The target was a conjugal transfer protein from Flavobacteriaceae, possibly a single domain of it.

Target sequence: MESGKQTAQMIKSVQFLKDAKESIEKVSSVVQQLRAVEEIAQNNQRLIQVMQNDLQDILNSPYIKPEEVTRVAESFDAIVQNSLDTVDFIDEILSSDYLKMTDAERAEILKQKELESKQMVSNITTKTKRYRDIISFRKMQDKVNNRETNY

Starting nanobody, numbered sequentially along the chain: QVQLQESGGGLVQAGGSLRLSCAVSGSTSGLDILGWYRQAPGKQREFVASIGGSGRTYYRDSVKGRFTISRDNAKNTVYLQMNSLKPEDTAVYYCNARDPLDDVLNLDYDYWGQGTQVTVSS

Structure prediction before any mutation:
Amino acid sequence: MESGKQTAQMIKSVQFLKDAKESIEKVSSVVQQLRAVEEIAQNNQRLIQVMQNDLQDILNSPYIKPEEVTRVAESFDAIVQNSLDTVDFIDEILSSDYLKMTDAERAEILKQKELESKQMVSNITTKTKRYRDIISFRKMQDKVNNRETNY
Amino acid sequence: QVQLQESGGGLVQAGGSLRLSCAVSGSTSGLDILGWYRQAPGKQREFVASIGGSGRTYYRDSVKGRFTISRDNAKNTVYLQMNSLKPEDTAVYYCNARDPLDDVLNLDYDYWGQGTQVTVSS
């Protein structure tokens, strides 16, 4: 009789620890989801900032060719639309249970989206620097040609 | 591997209309910008029109109001409706597809069709 009560208490203690572990794992997966969403939001802000502030001077330069203006605008429109679609996707995946995902699976999908957003920021940052270098080279080349021509 | 197949070119009288089509097939993931360029004999290839995945369009000034670009995402096909055609529209028209994340200043990274001849007679 006394061993039956000790066994029952041990079973209850094991179940409590199991429930506590599952609660901790669930919170950890939710924290991972929130970190990924925050990083994606920051990267979207960086993309918008590049569009509004850093590339305006490039697009307004007298040394950019007309066809290059159109192609740059096309690329930035696509990047902005991709960022908006990503925000919509995150809202859908965080707010819906019909996808039948665990919190861990959702965190992995969001981590992949975070990685994609980081790569996009890196890509546009590198290309913006290259476009500035090309513009500067054309300006320098024009300056040299005018000195030779005007003498 | 990506394949672009143009159709709809031909001979038309000035003031007439043609509709160009371009089907894009193969590994098309990420090719969000579809468009048309043209090249007349002895001239450089020039931009005509483009359409992005969002539906936003761009046109060369000389074709605005006369040409309309559209896309059918289900068929992965881009169309160019050319109205009020003029002799100066005579050229080989090339379908173009590109990834907006690729180098925008180098057209060699784009995917191109074989071209379709458009001839506008007076």

Every structure and every change in binding here was predicted by computation, and none was checked by measurement.

## Round 1: L105R

We began in the binder's CDR3 loop with L105R, and predicted affinity decreased sharply. Leu105 had rested against the target's Glu68, Tyr131 and Ile134. You might expect arginine to pair with that glutamate, but the variant could not be placed reliably on the target. A charged group probably suited the greasy tyrosine and isoleucine poorly.

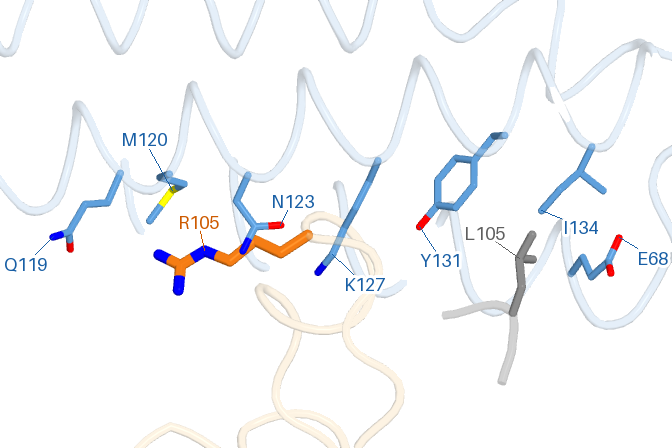
L105R laid onto the earlier pose, with the old side chain gray, the new one orange, and target residues including Glu68, Tyr131 and Ile134 blue. These views use one predicted model apiece and draw its polar contacts as dashes; the text counts only contacts that most of the models share.

## Round 2: L105M

At the same position, L105M was predicted to impair binding severely. Methionine kept the side chain hydrophobic, yet no dependable binding pose emerged. Perhaps the target patch around Tyr131 and Ile134 needed shape as well, and a flexible, unbranched chain could not stand in for leucine. The starting design remained the running best.

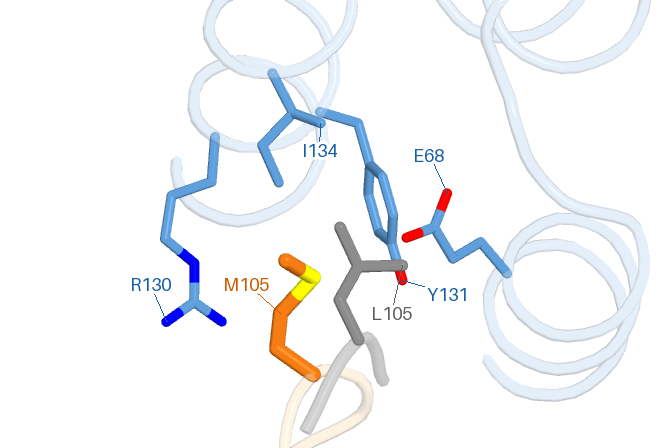
L105M beside the target's Glu68, Arg130, Tyr131 and Ile134.

## Round 3: D102E

D102E, also in CDR3, was predicted to be neutral. The binder's Asp102 had made a backbone hydrogen bond to the target's Lys127, whereas glutamate only grazed that lysine. Keeping a negative charge nearby may have been enough, or the contact may have mattered little. The mutation was not carried forward.

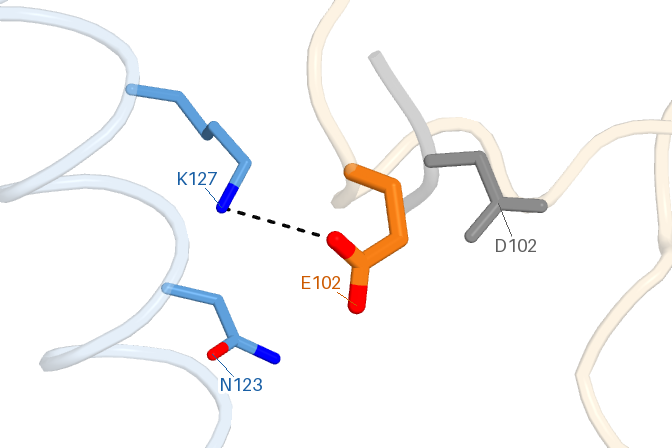
D102E with the target's Asn123 and Lys127.

## Round 4: Y58W

Over in CDR2, Y58W was predicted to improve binding, and it became the running best. Tyr58 had lain against the target's Thr70, Ala73 and Glu74 while hydrogen bonding to Asp77. Tryptophan gave up that bond but packed against all four residues, and the binder's Ser54 gained its own hydrogen bond to Asp77. The larger ring plausibly covered this helical surface more fully, while a neighbor took over the polar job.

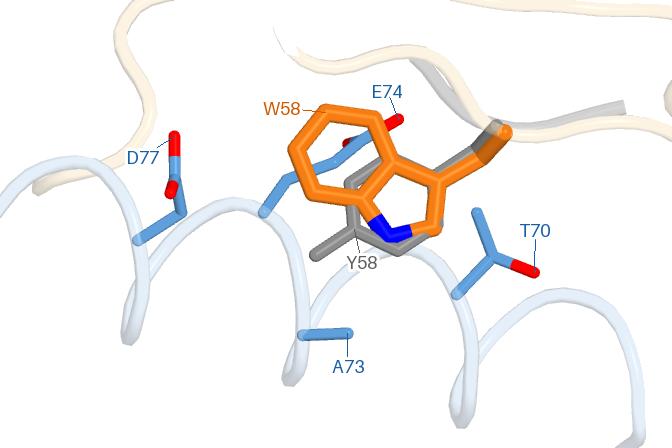
Y58W against the target's Thr70, Ala73, Glu74 and Asp77.

## Round 5: L101D

With Trp58 now in place, the CDR3 mutation L101D was predicted to be strongly deleterious. Aspartate kept the backbone hydrogen bond to the target's Lys127 but lost leucine's packing against Ile79 and Met120. The pose also moved, and the binder's Arg56 no longer leaned on the target's Asp77. A short, charged side chain is costly to strip of water, and it probably offered those two hydrophobic residues little in return.

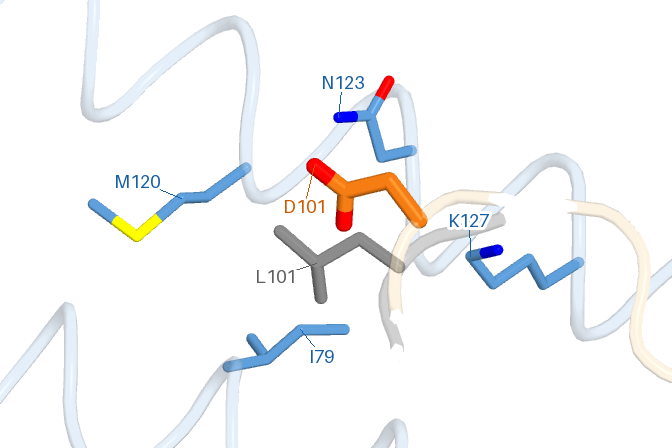
L101D near the target's Ile79, Met120, Asn123 and Lys127.

## Round 6: S50G

Next came S50G in CDR2, which was expected to be a much weaker binder. Ser50 had formed a hydrogen bond with the target's Glu74, and with glycine the model found no convincing arrangement. Glycine removes the hydroxyl and loosens the backbone, so either effect could have contributed.

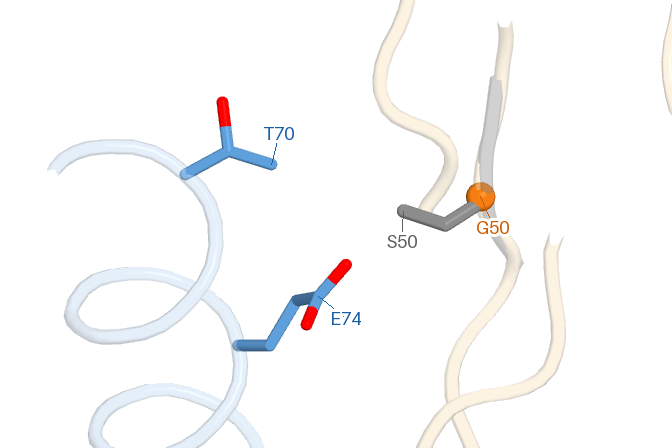
S50G overlaid on the earlier pose, with the target's Thr70 and Glu74.

## Round 7: R98Y

R98Y, in CDR3, brought a large decrease in predicted affinity. The binder's Arg98 had packed against the target's Arg71, putting two positive charges close together, but it had also formed a salt bridge with Glu74. The tyrosine variant had no trustworthy pose. Losing the salt bridge presumably outweighed any relief from repulsion.

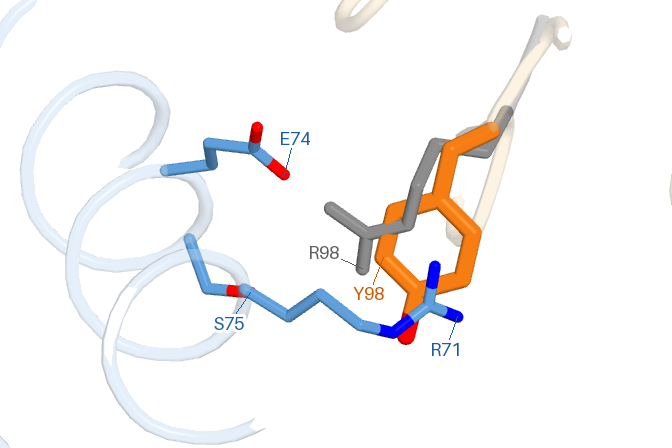
R98Y placed on the earlier pose, beside the target's Arg71, Glu74 and Ser75.

## Round 8: L105R

L105R returned, this time alongside Trp58, and was predicted to be harmful, though less drastically than before. Here there was a pose to inspect. Leucine's packing against the target's Glu68, Tyr131 and Ile134 gave way to glancing contact with Glu68 and Ile134. Elsewhere, the binder's Arg56 gained a salt bridge to the target's Asp77, which apparently could not make up for the lost packing.

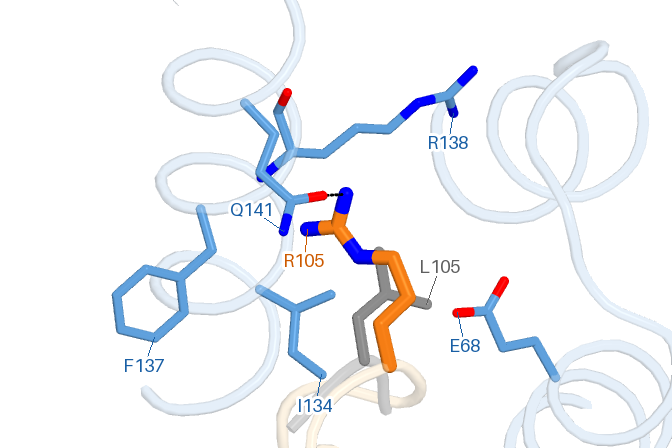
L105R with the old binder laid onto the new pose, near the target's Glu68, Ile134 and Arg138.

## Round 9: S50R

Back in CDR2, S50R was predicted to impair binding greatly. In principle, arginine could have replaced serine's hydrogen bond to the target's Glu74 with a salt bridge, but the complex could not be modelled with confidence. There may have been too little room. Taken with the glycine result, this suggested a need for a small side chain able to hydrogen bond.

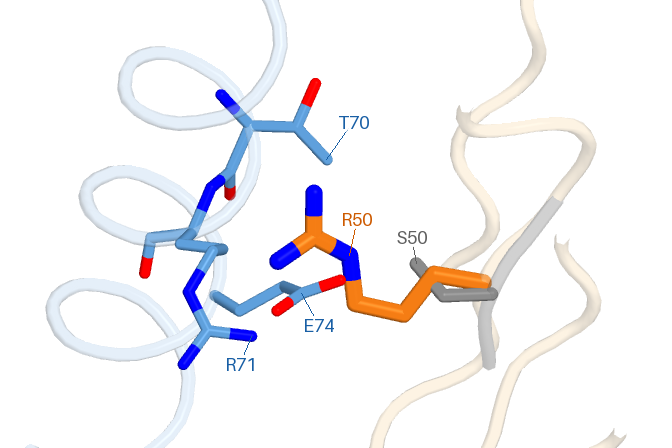
S50R superimposed on the earlier pose, with the target's Thr70, Arg71 and Glu74.

## Round 10: R98Q

R98Q was expected to give a far weaker binder. Glutamine is polar and can hydrogen bond, but it is shorter than arginine and cannot form a salt bridge with the target's Glu74. As with tyrosine, the binding geometry was left uncertain. Two quite different uncharged replacements thus pointed to arginine's charge, and perhaps its reach, as important.

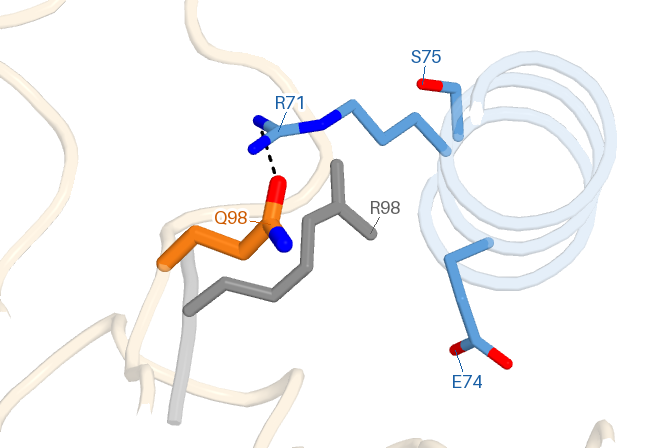
R98Q alongside the target's Arg71, Glu74 and Ser75.

## Round 11: L105F

With L105F, predicted affinity increased, and the running best became Y58W+L105F. Phenylalanine kept leucine's contacts with the target's Glu68, Tyr131 and Ile134 and also reached Arg138. Next door, the binder's Val104 picked up packing against the target's Val72. Why phenylalanine, when methionine had fared so badly? A broad, rigid ring may have filled this patch in a way that a flexible chain could not, although methionine was only tried before Trp58 was present.

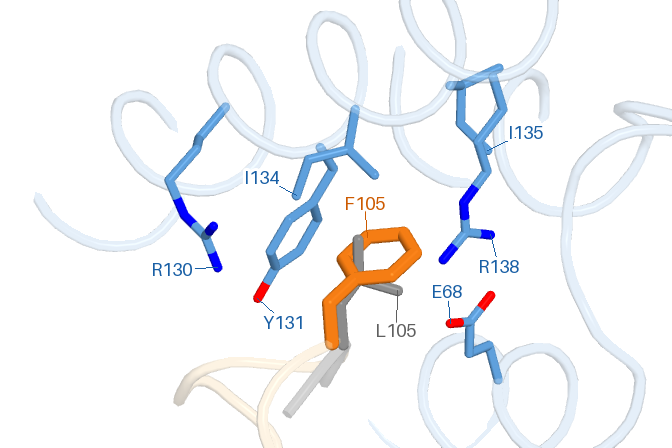
L105F among target residues including Glu68, Tyr131, Ile134 and Arg138.

## Round 12: F105Q

F105Q was predicted to be highly deleterious. It removed the ring that had spanned the target's Glu68, Tyr131, Ile134 and Arg138, and no credible pose remained. A flexible, polar amide was probably a poor substitute for that nonpolar surface, so Phe105 stayed.

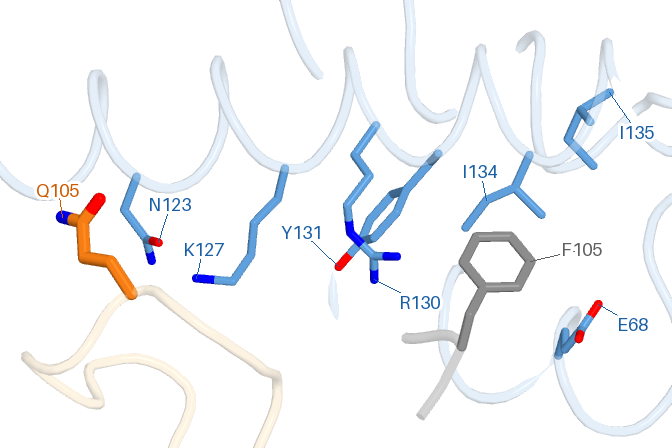
F105Q set onto the earlier pose, near the target's Glu68, Tyr131 and Ile134.

## Round 13: W58S

Predicted affinity decreased steeply with W58S. Where tryptophan had covered the target's Thr70, Ala73, Glu74 and Asp77, serine merely brushed Thr70. It carried a hydroxyl, as the original tyrosine had, but was likely much too short to do the work of a ring.

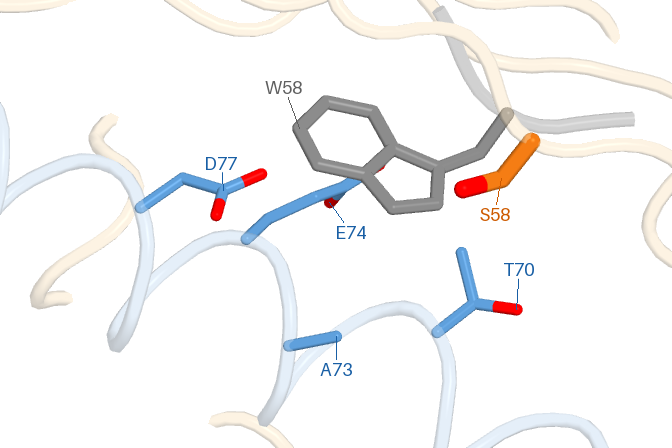
W58S facing the target's Thr70, Ala73, Glu74 and Asp77.

## Round 14: D102T

In CDR3, D102T was predicted to be harmless but no real help, and it was not kept. In the running best, Asp102 had a salt bridge to the target's Lys127 and a backbone hydrogen bond to Tyr131. Threonine made only faint contact with either, while the binder's Arg98 gained a hydrogen bond to the target's Ser75. That gain may have offset the loss, or position 102 may simply have contributed little, which would also fit the glutamate result.

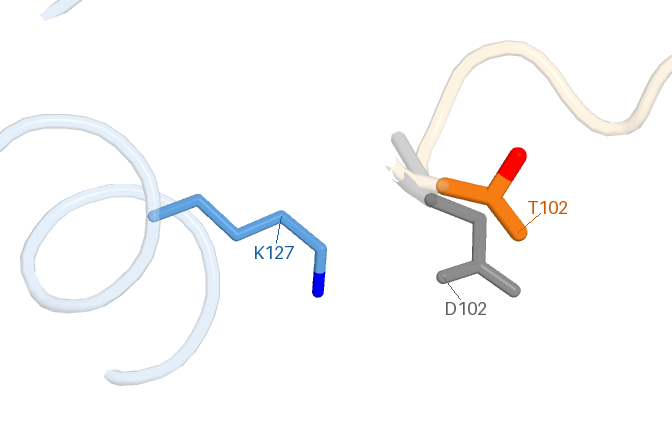
D102T next to the target's Lys127.

## Round 15: W58V

W58V was predicted to be very harmful, leaving the running best unchanged. Without tryptophan's ring across the target's Thr70, Ala73, Glu74 and Asp77, the binder had no well-defined placement. Valine is hydrophobic but compact, so together with serine it suggested that this site needed a wide aromatic face.

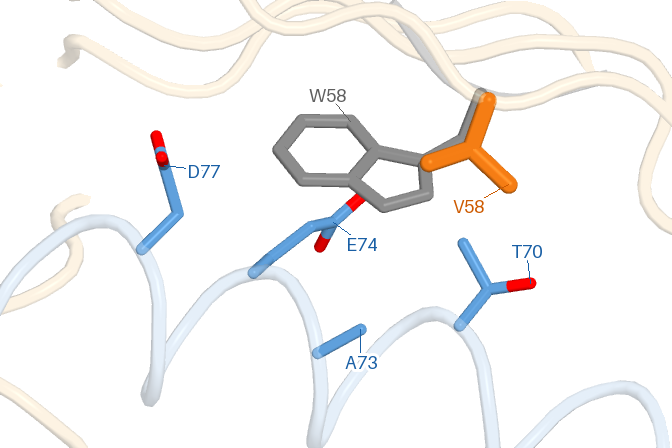
W58V mapped onto the earlier pose, with the target's Thr70, Ala73, Glu74 and Asp77.

## What the predictions favored

The best design overall was Y58W+L105F. It was expected to be a much stronger binder than the starting nanobody, and its interface was modelled with moderate confidence.

Final sequence: QVQLQESGGGLVQAGGSLRLSCAVSGSTSGLDILGWYRQAPGKQREFVASIGGSGRTWYRDSVKGRFTISRDNAKNTVYLQMNSLKPEDTAVYYCNARDPLDDVFNLDYDYWGQGTQVTVSS

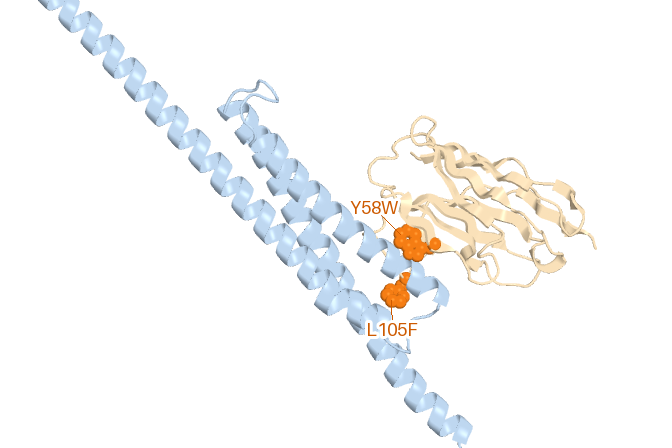
The whole final complex, with the target pale blue, the binder pale orange, and the side chains changed by Y58W+L105F as orange spheres.

So what did this target want from a binder? The predictions favored aromatic side chains at two places on its helices: tryptophan at binder position 58, over the target's Thr70, Ala73, Glu74 and Asp77, and phenylalanine at binder position 105, against Glu68, Tyr131, Ile134 and Arg138. They also favored keeping the binder's hydrophobic Leu101 on the target's Ile79 and Met120.

The polar anchor appeared to be the target's Glu74, served by the small hydroxyl of binder Ser50 and the positive charge of binder Arg98, even with the target's Arg71 close by. Binder position 102 was more forgiving, accepting glutamate or threonine with little predicted change.

The predictions argued against small side chains at binder position 58, flexible or polar ones at 105, aspartate at 101, uncharged replacements at 98, and either glycine or a bulky arginine at 50. Overall, they favored preserving the pairing around the target's Glu74 and widening existing packing with flat, rigid rings.